Client: The target is the putative PTS system glucosamine-specific EIICBA component GamP, from Bacillota, possibly just one domain of it.

Target sequence: MFNIFNKKKNKRLYAFATGVSVDLKDVQDEVFSQKMMGEGIAIKPSEGKIYSPCDGTIVVVMKESKHAVGIKTKDGVESLIHVGIDTVTLNGEGFELHCEEGKAVKKGDLLISFDRNFIKEKGLDDITMLIISNANDNKITNFNVGKDMKAKESPLIEFK

Starting minibinder: MEELKRMFSSFAEEVREYLRRVGNEELRRKLEEIVRAVEEEDLEEVARLIKDFARDLAKNVSSQGPDERREAYEYLDELLRAYKLVLRLLRRR

Predicted complex (target, then binder):
Amino acid sequence: MFNIFNKKKNKRLYAFATGVSVDLKDVQDEVFSQKMMGEGIAIKPSEGKIYSPCDGTIVVVMKESKHAVGIKTKDGVESLIHVGIDTVTLNGEGFELHCEEGKAVKKGDLLISFDRNFIKEKGLDDITMLIISNANDNKITNFNVGKDMKAKESPLIEFK
Amino acid sequence: MEELKRMFSSFAEEVREYLRRVGNEELRRKLEEIVRAVEEEDLEEVARLIKDFARDLAKNVSSQGPDERREAYEYLDELLRAYKLVLRLLRRR
């Protein structure tokens, strides 16, 4: 007898970083706050590590700047995680990639590590955005903004 | 203004070629509108056109293969940096 006592799970993306979640419209950068790259949510990180928010496949890695990675779930939700504001200008300095395009990942796998002090010394903001590039028939029902997030564990975005 | 023109002079040709390869005629047309507005130094129109172009480019990314996605995000990063430069120039007026 399977599933008679299981609650129907909402589909979720989990916190990609430890920190405080921020409504995208409140990010202090016109590009993200005006949703020019899409809907999403940010986390102001307290640690320089970015983890996969889901089980899925890495669909893009910014190989030179190392500041962004795209992930697609089996349900087709595709997202981009973008570390910091204007951090592409660092040309990969202060960043390390831990993932490869085309490879499968599980929730909580390390994707990017970065030196928060280095970014701060360059005068840049390390606030990190998760942008939904394609929800692909999955309906976003909630962004858990304004919450203390524990990487890999806290629900960040919910779908039906 | 000189910085903006320099950014677009080196950038636009790469984006034209990308858009030709992926077959997006509407975005090619919109890119040329941006180029024209930059040449005319119409900063308010440049800001409006970049915003519209960037949103459409971002929507298109998920339909591409890995190399084309990476290229699109590289161009988005450059385009959005130009957008912020335009906003700074507008605030000085």
């Amino acid at each position: 007898m399977f599933n008679i006592f299981n609650k129907k799970k909402n589909k979720r993306l989990y916190a990609f970083a430890t920190g405080v979640s921020v409504d995208l419209k409140d990010v202090q950068d016109e590009v993200f706050s005006q949703k020019m790259m899409g809907e999403g949510i940010a986390i102001k990180p307290s640690e320089g590590k970015i983890y996969s928010p889901c089980d899925g496949t890495i669909v893009v890695v910014m190989k030179e700047s190392k500041h962004a990675v795209g992930i697609k779930t089996k349900d087709g939700v595709e997202s981009l995680i973008h570390v910091g504001i204007d951090t592409v200008t660092l040309n990969g300095e202060g960043f390390e990639l831990h993932c490869e395009e085309g490879k499968a990942v599980k929730k909580g796998d390390l994707l990017i590590s970065f030196d928060r002090n280095f970014i701060k010394e360059k005068g840049l903001d390390d606030i990190t955005m998760l942008i939904i590039s394609n929800a692909n028939d999955n309906k976003i029902t909630n962004f858990n903004v304004g919450k203390d997030m524990k990487a890999k564990e806290s629900p960040l975005i919910e779908f039906k | 203004m000189e910085e903006l023109k320099r950014m677009f002079s080196s950038f636009a040709e790469e984006v034209r070629e990308y858009l030709r390869r992926v077959g997006n005629e509407e975005l090619r047309r919109k890119l040329e509108e941006i180029v024209r507005a930059v040449e005319e130094e119409d900063l308010e129109e440049v800001a409006r056109l970049i915003k519209d172009f960037a949103r459409d480019l971002a929507k298109n990314v998920s339909s591409q293969g890995p190399d084309e996605r990476r290229e699109a995000y590289e161009y988005l990063d450059e385009l959005l940096r130009a957008y912020k430069l335009v906003l700074r120039l507008l605030r000085r007026r």

Consultant: All structures and binding outcomes here are computational predictions, not measurements.

Client: The first trial changes the binder's K to L at position 51 in helix 3, plus R to L at position 69 and L to V at position 80 in helix 4. What happens?

Consultant: Together they are predicted to weaken binding greatly. L51 keeps the target's M36 but cannot hydrogen-bond to Q34. L69 still meets the target's V59 and V60 but gives up the salt bridge to E78, and V80 no longer reaches M37. The lost polar partners may matter, though no substitution is isolated. The starting design remains the current lead.

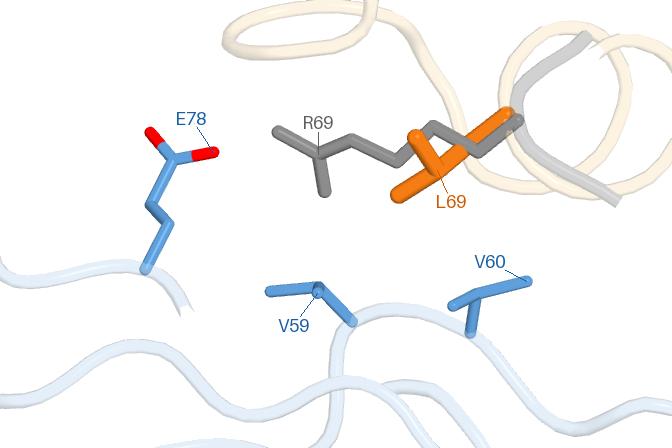
R to L at position 69 beside V59, V60 and E78, with the old side chain gray, the new one orange and target residues blue. Dashes in these pictures mark polar contacts in a single prediction; a bond that most other predictions lack is treated as absent in the text.

Client: What about K to H at position 51?

Consultant: Predicted binding hardly changes, so K51 stays. Histidine also rests against the target's M36 and lacks the hydrogen bond to Q34, suggesting that this bond is dispensable.

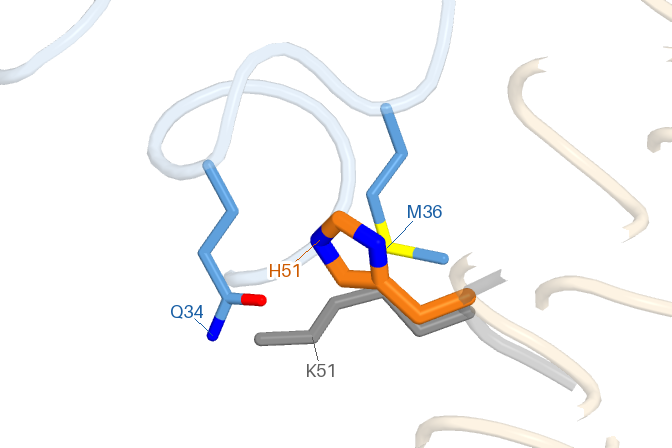
K to H at position 51, near the target's Q34 and M36.

Client: And L to V at position 80 alone?

Consultant: It is level by the score and is not kept. Leucine touches the target's V31, M36 and M37, while the shorter valine reaches only V31. The binder's L76 now meets M37, perhaps compensating. These two trials turn suspicion toward position 69 for the first result, although leucine at 51 is untested alone.

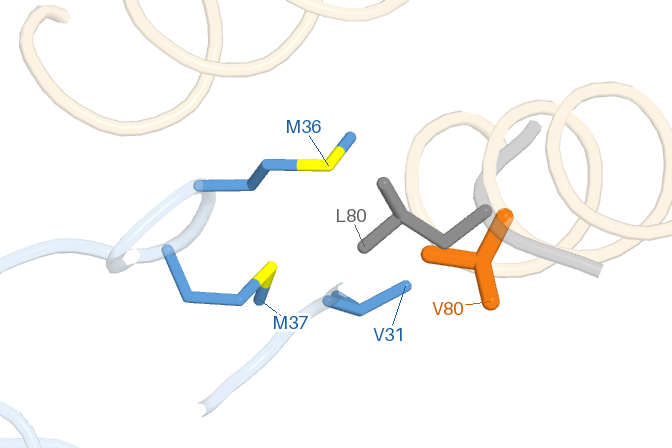
L to V at position 80, with the target's V31, M36 and M37.

Client: Next come R to K at position 69, R to E at position 70 and L to V at position 79, all in helix 4.

Consultant: This set is predicted to improve binding and becomes the current lead. K69 preserves the salt bridge to the target's E78 and the contact with V60. R70 paired with the target's E101 but sat near the positive K63. E70 reverses that, forming a salt bridge to K63 and a hydrogen bond to its backbone while lying near the negative E101. Position 79 makes no lasting target contact either way. The charge reversal is a plausible contributor, but cannot be separated from the rest.

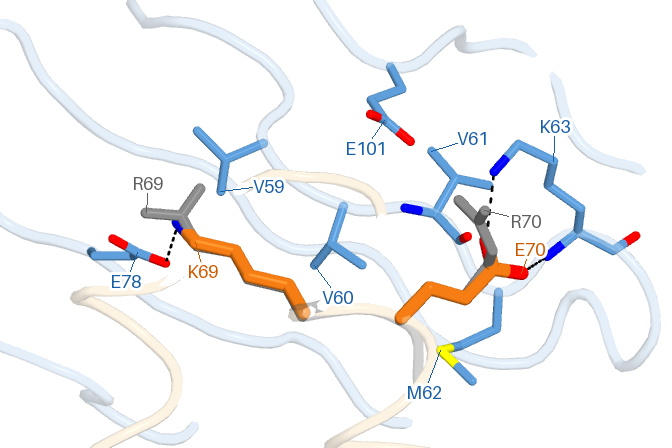
R to K at position 69 and R to E at position 70, with the target's V60, M62, K63, E78 and E101.

Client: How does E to N at position 74, also in helix 4, compare?

Consultant: It is expected neither to help nor to hurt. Glutamate only grazes the target's M62, and the neutral asparagine sits more firmly against it without apparent benefit. E74 stays.

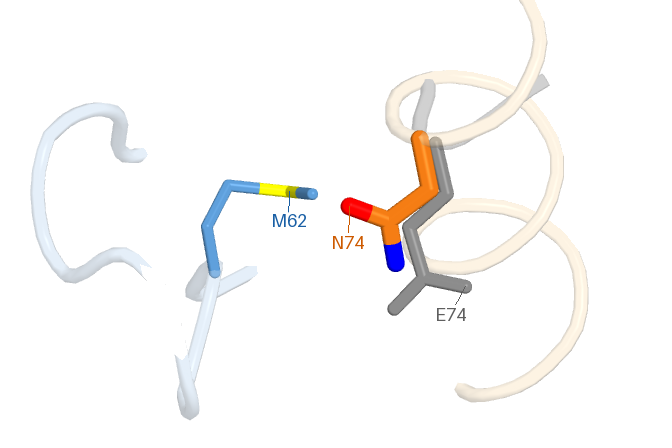
E to N at position 74, beside the target's M62.

Client: Consider S to V at position 62 in helix 3, with D to E at position 77 and R to F at position 81 in helix 4.

Consultant: That design is inferior by the score and is set aside. V62 touches the target's S133 and N134 but has no hydroxyl to hydrogen-bond with N134. E77 trades contact with the target's V88 for hydrogen bonds to H67 and H82, and F81 loses arginine's faint touch on V88 and T89. The binder's R55 also lets go of the target's Q34 and M36.

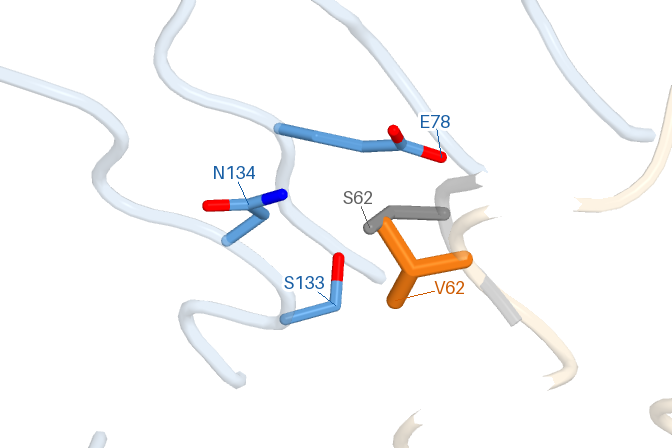
S to V at position 62, near the target's E78, S133 and N134.

Client: What does S to V at position 62 do by itself?

Consultant: It is predicted to impair binding severely, so serine stays. Valine leaves the target's N134 for E78 and S133, and the binder's R55 again loses Q34 and M36. A branched, nonpolar side chain seems to suit this polar spot poorly, and may shift helix 3.

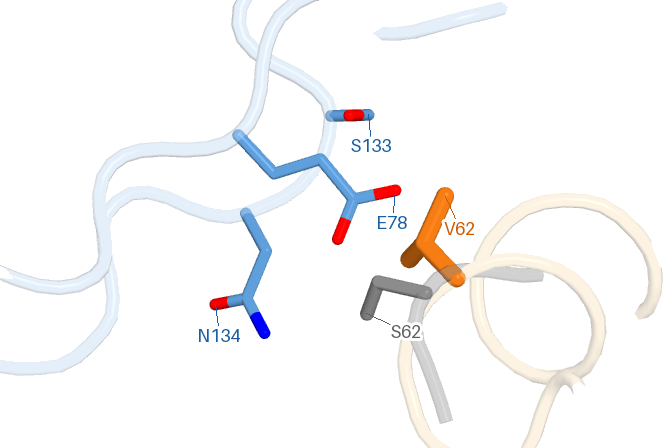
S to V at position 62 alone, with the target's E78, S133 and N134.

Client: And E to A at position 74?

Consultant: The model finds it about as likely to bind, and the current lead stands. Alanine skims the target's M62 just as glutamate does. With asparagine also tolerated, the charge here looks unimportant.

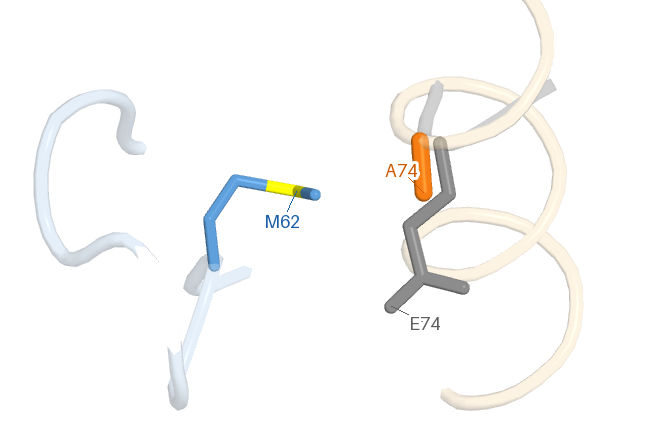
E to A at position 74, next to the target's M62.

Client: Now take Y to W at position 73, D to E at position 77 and L to H at position 87, along helix 4.

Consultant: That combination is much less likely to bind, by the model, and is dropped. W73 covers the same hydrophobic target patch as tyrosine: M37, V60, M62 and L80. E77 hydrogen-bonds to the target's H67 and H82, and H87 keeps leucine's contact with E30. In helix 3, however, R55 loses the target's Q34 and M36, and A58 loses M37, so the binder may sit differently.

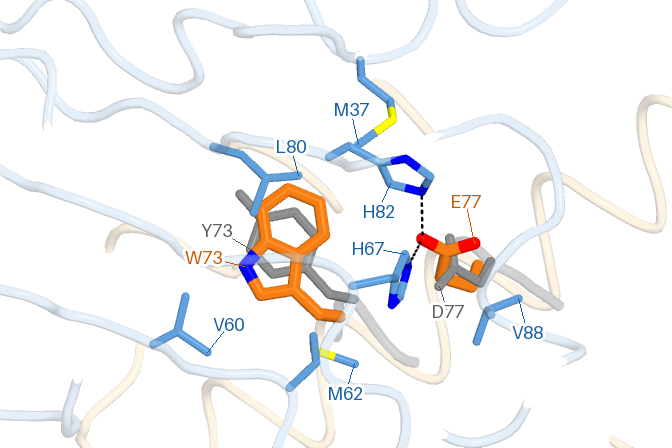
Y to W at position 73 and D to E at position 77, with the target's M37, V60, M62, H67, L80 and H82.

Client: Suppose Y to W at position 73 and D to E at position 77 come with L to E at position 85, in the same helix.

Consultant: Predicted binding is about equal to that of the current lead, which stays. W73 adds the target's S133 to its patch, E77 reaches both histidines while retaining V88, and position 85 stays off the target. The binder's R55 loses its contacts here too, so that alone cannot explain the previous result. Histidine at 87 becomes a suspect, though position 85 also differs.

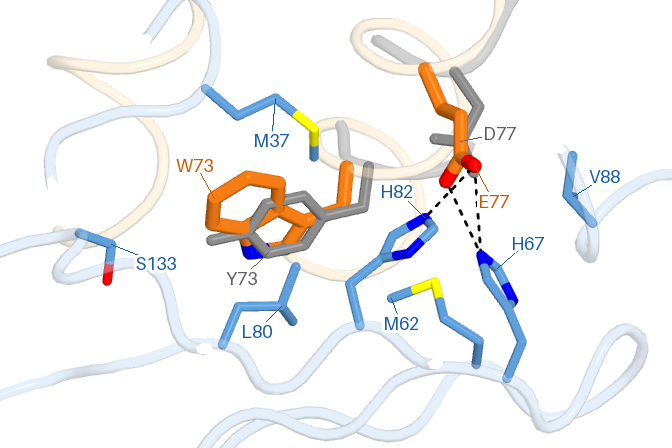
Y to W at position 73 and D to E at position 77, with the target's M37, M62, H67, H82, V88 and S133.

Client: What of Y to L at position 73, E to W at position 74 and Y to V at position 83, again in helix 4?

Consultant: They are expected to hurt considerably and are not carried forward. L73 no longer reaches the target's M37, W74 finds no stable partner, and V83 keeps M36 but loses the hydrogen bond to Q34. The binder's S62 also parts from N134. Removing the tyrosines may leave the surface poorly covered, but the blame cannot be divided.

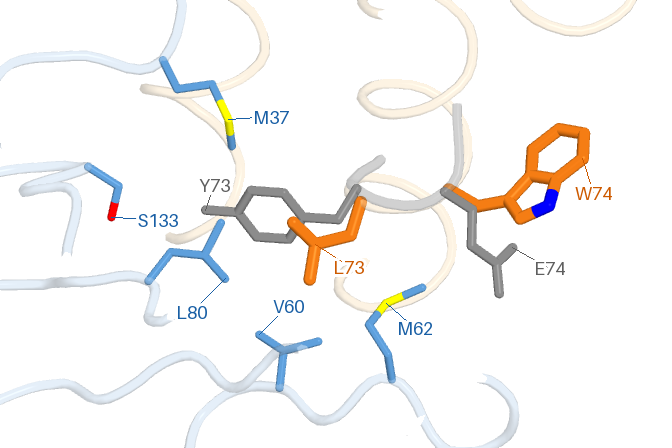
Y to L at position 73 and E to W at position 74, with the target's M37, V60, M62 and L80.

Client: How about E to Y at position 70?

Consultant: The score shows no real difference, so E70 remains. Tyrosine gives up the salt bridge and backbone hydrogen bond to the target's K63, lying instead along V60, V61, M62 and K63. Broader packing may offset the polar losses. Neither residue puts a positive charge beside K63, as arginine did.

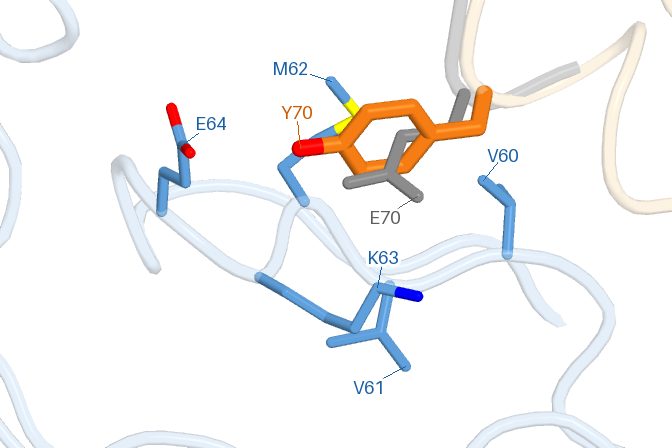
E to Y at position 70, alongside the target's V60, V61, M62 and K63.

Client: What follows from L to G at position 80?

Consultant: This substitution is predicted to strengthen binding, giving a new current lead. Glycine abandons leucine's contacts with the target's M36 and M37 and only brushes V31. Meanwhile, the binder's D77 gains hydrogen bonds to H67 and H82, and R81 settles against T89. Glycine usually destabilizes helices, but removing the side chain may let helix 4 sit closer, which valine's smaller trim might not allow.

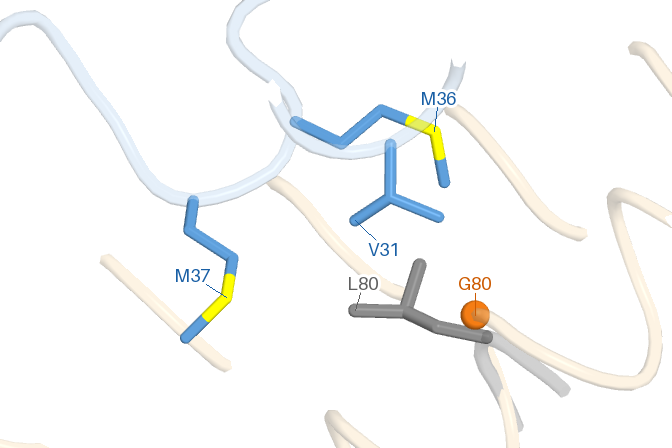
L to G at position 80, facing the target's V31, M36 and M37.

Client: And D to E at position 77 on that background?

Consultant: Binding is predicted to stay much the same, and D77 is retained. Both acids hydrogen-bond to the target's H67 and H82 and touch V88, so the extra length appears to add nothing.

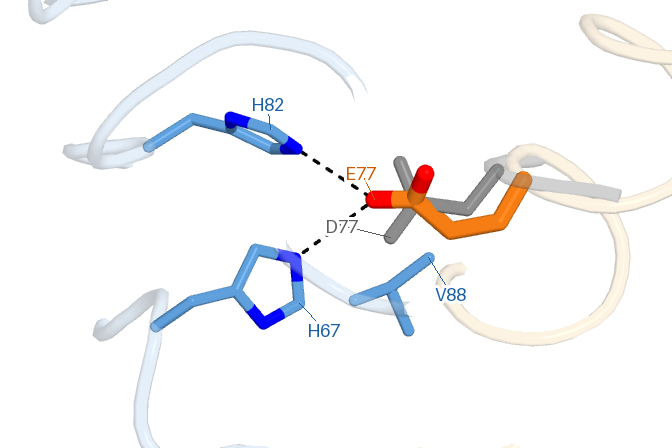
D to E at position 77, with the target's H67, H82 and V88.

Client: What about P to A at position 66, early in helix 4?

Consultant: No appreciable change is expected, and P66 stays. Either residue rests against the target's E101, so the proline ring seems unnecessary for that contact.

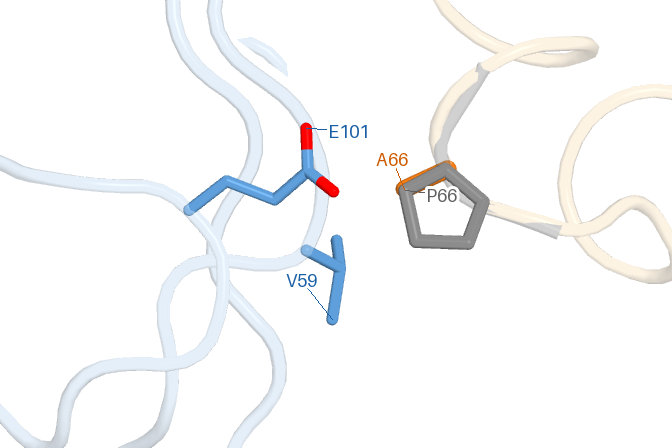
P to A at position 66, near the target's V59 and E101.

Client: Which design is best overall?

Consultant: The one carrying R to K at position 69, R to E at position 70, L to V at position 79 and L to G at position 80. It is far superior to the start by the score, and its interface is predicted with confidence.

Final sequence: MEELKRMFSSFAEEVREYLRRVGNEELRRKLEEIVRAVEEEDLEEVARLIKDFARDLAKNVSSQGPDEKEEAYEYLDEVGRAYKLVLRLLRRR

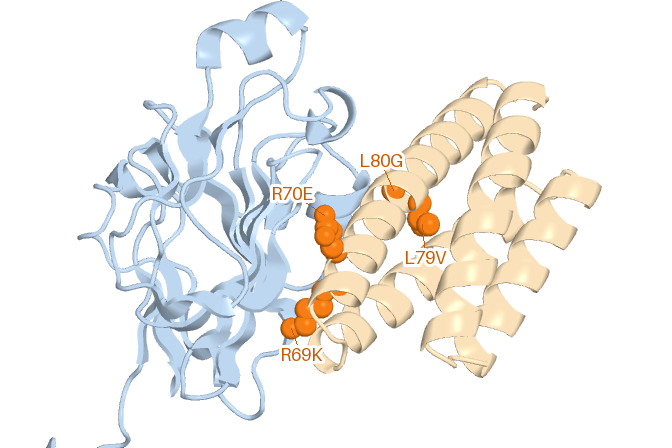
The final complex, with the target pale blue, the binder pale orange and side chains that differ from the start as orange spheres.

Client: So what does this target want from a binder?

Consultant: The predictions favor an aromatic at binder position 73 over the target's M37, V60, M62 and L80, with an acid at 77 facing H67 and H82. They favor glycine over leucine at 80, serine at 62 for the target's N134, and probably a positive residue at 69 for E78. Glutamate or tyrosine suits position 70, beside the target's K63.

The best design also retains R55 and Y83 against the target's Q34 and M36, K84 paired with D29 and D86, and L87 and R91 at E30, though none is tested alone. Binder positions 51, 66 and 74 tolerate the single substitutions tried.

The clearest thing to avoid is valine at 62. Leucine at 69, histidine at 87 and smaller aliphatic replacements for the tyrosines at 73 and 83 also deserve caution, though their predicted harm appears only in combinations.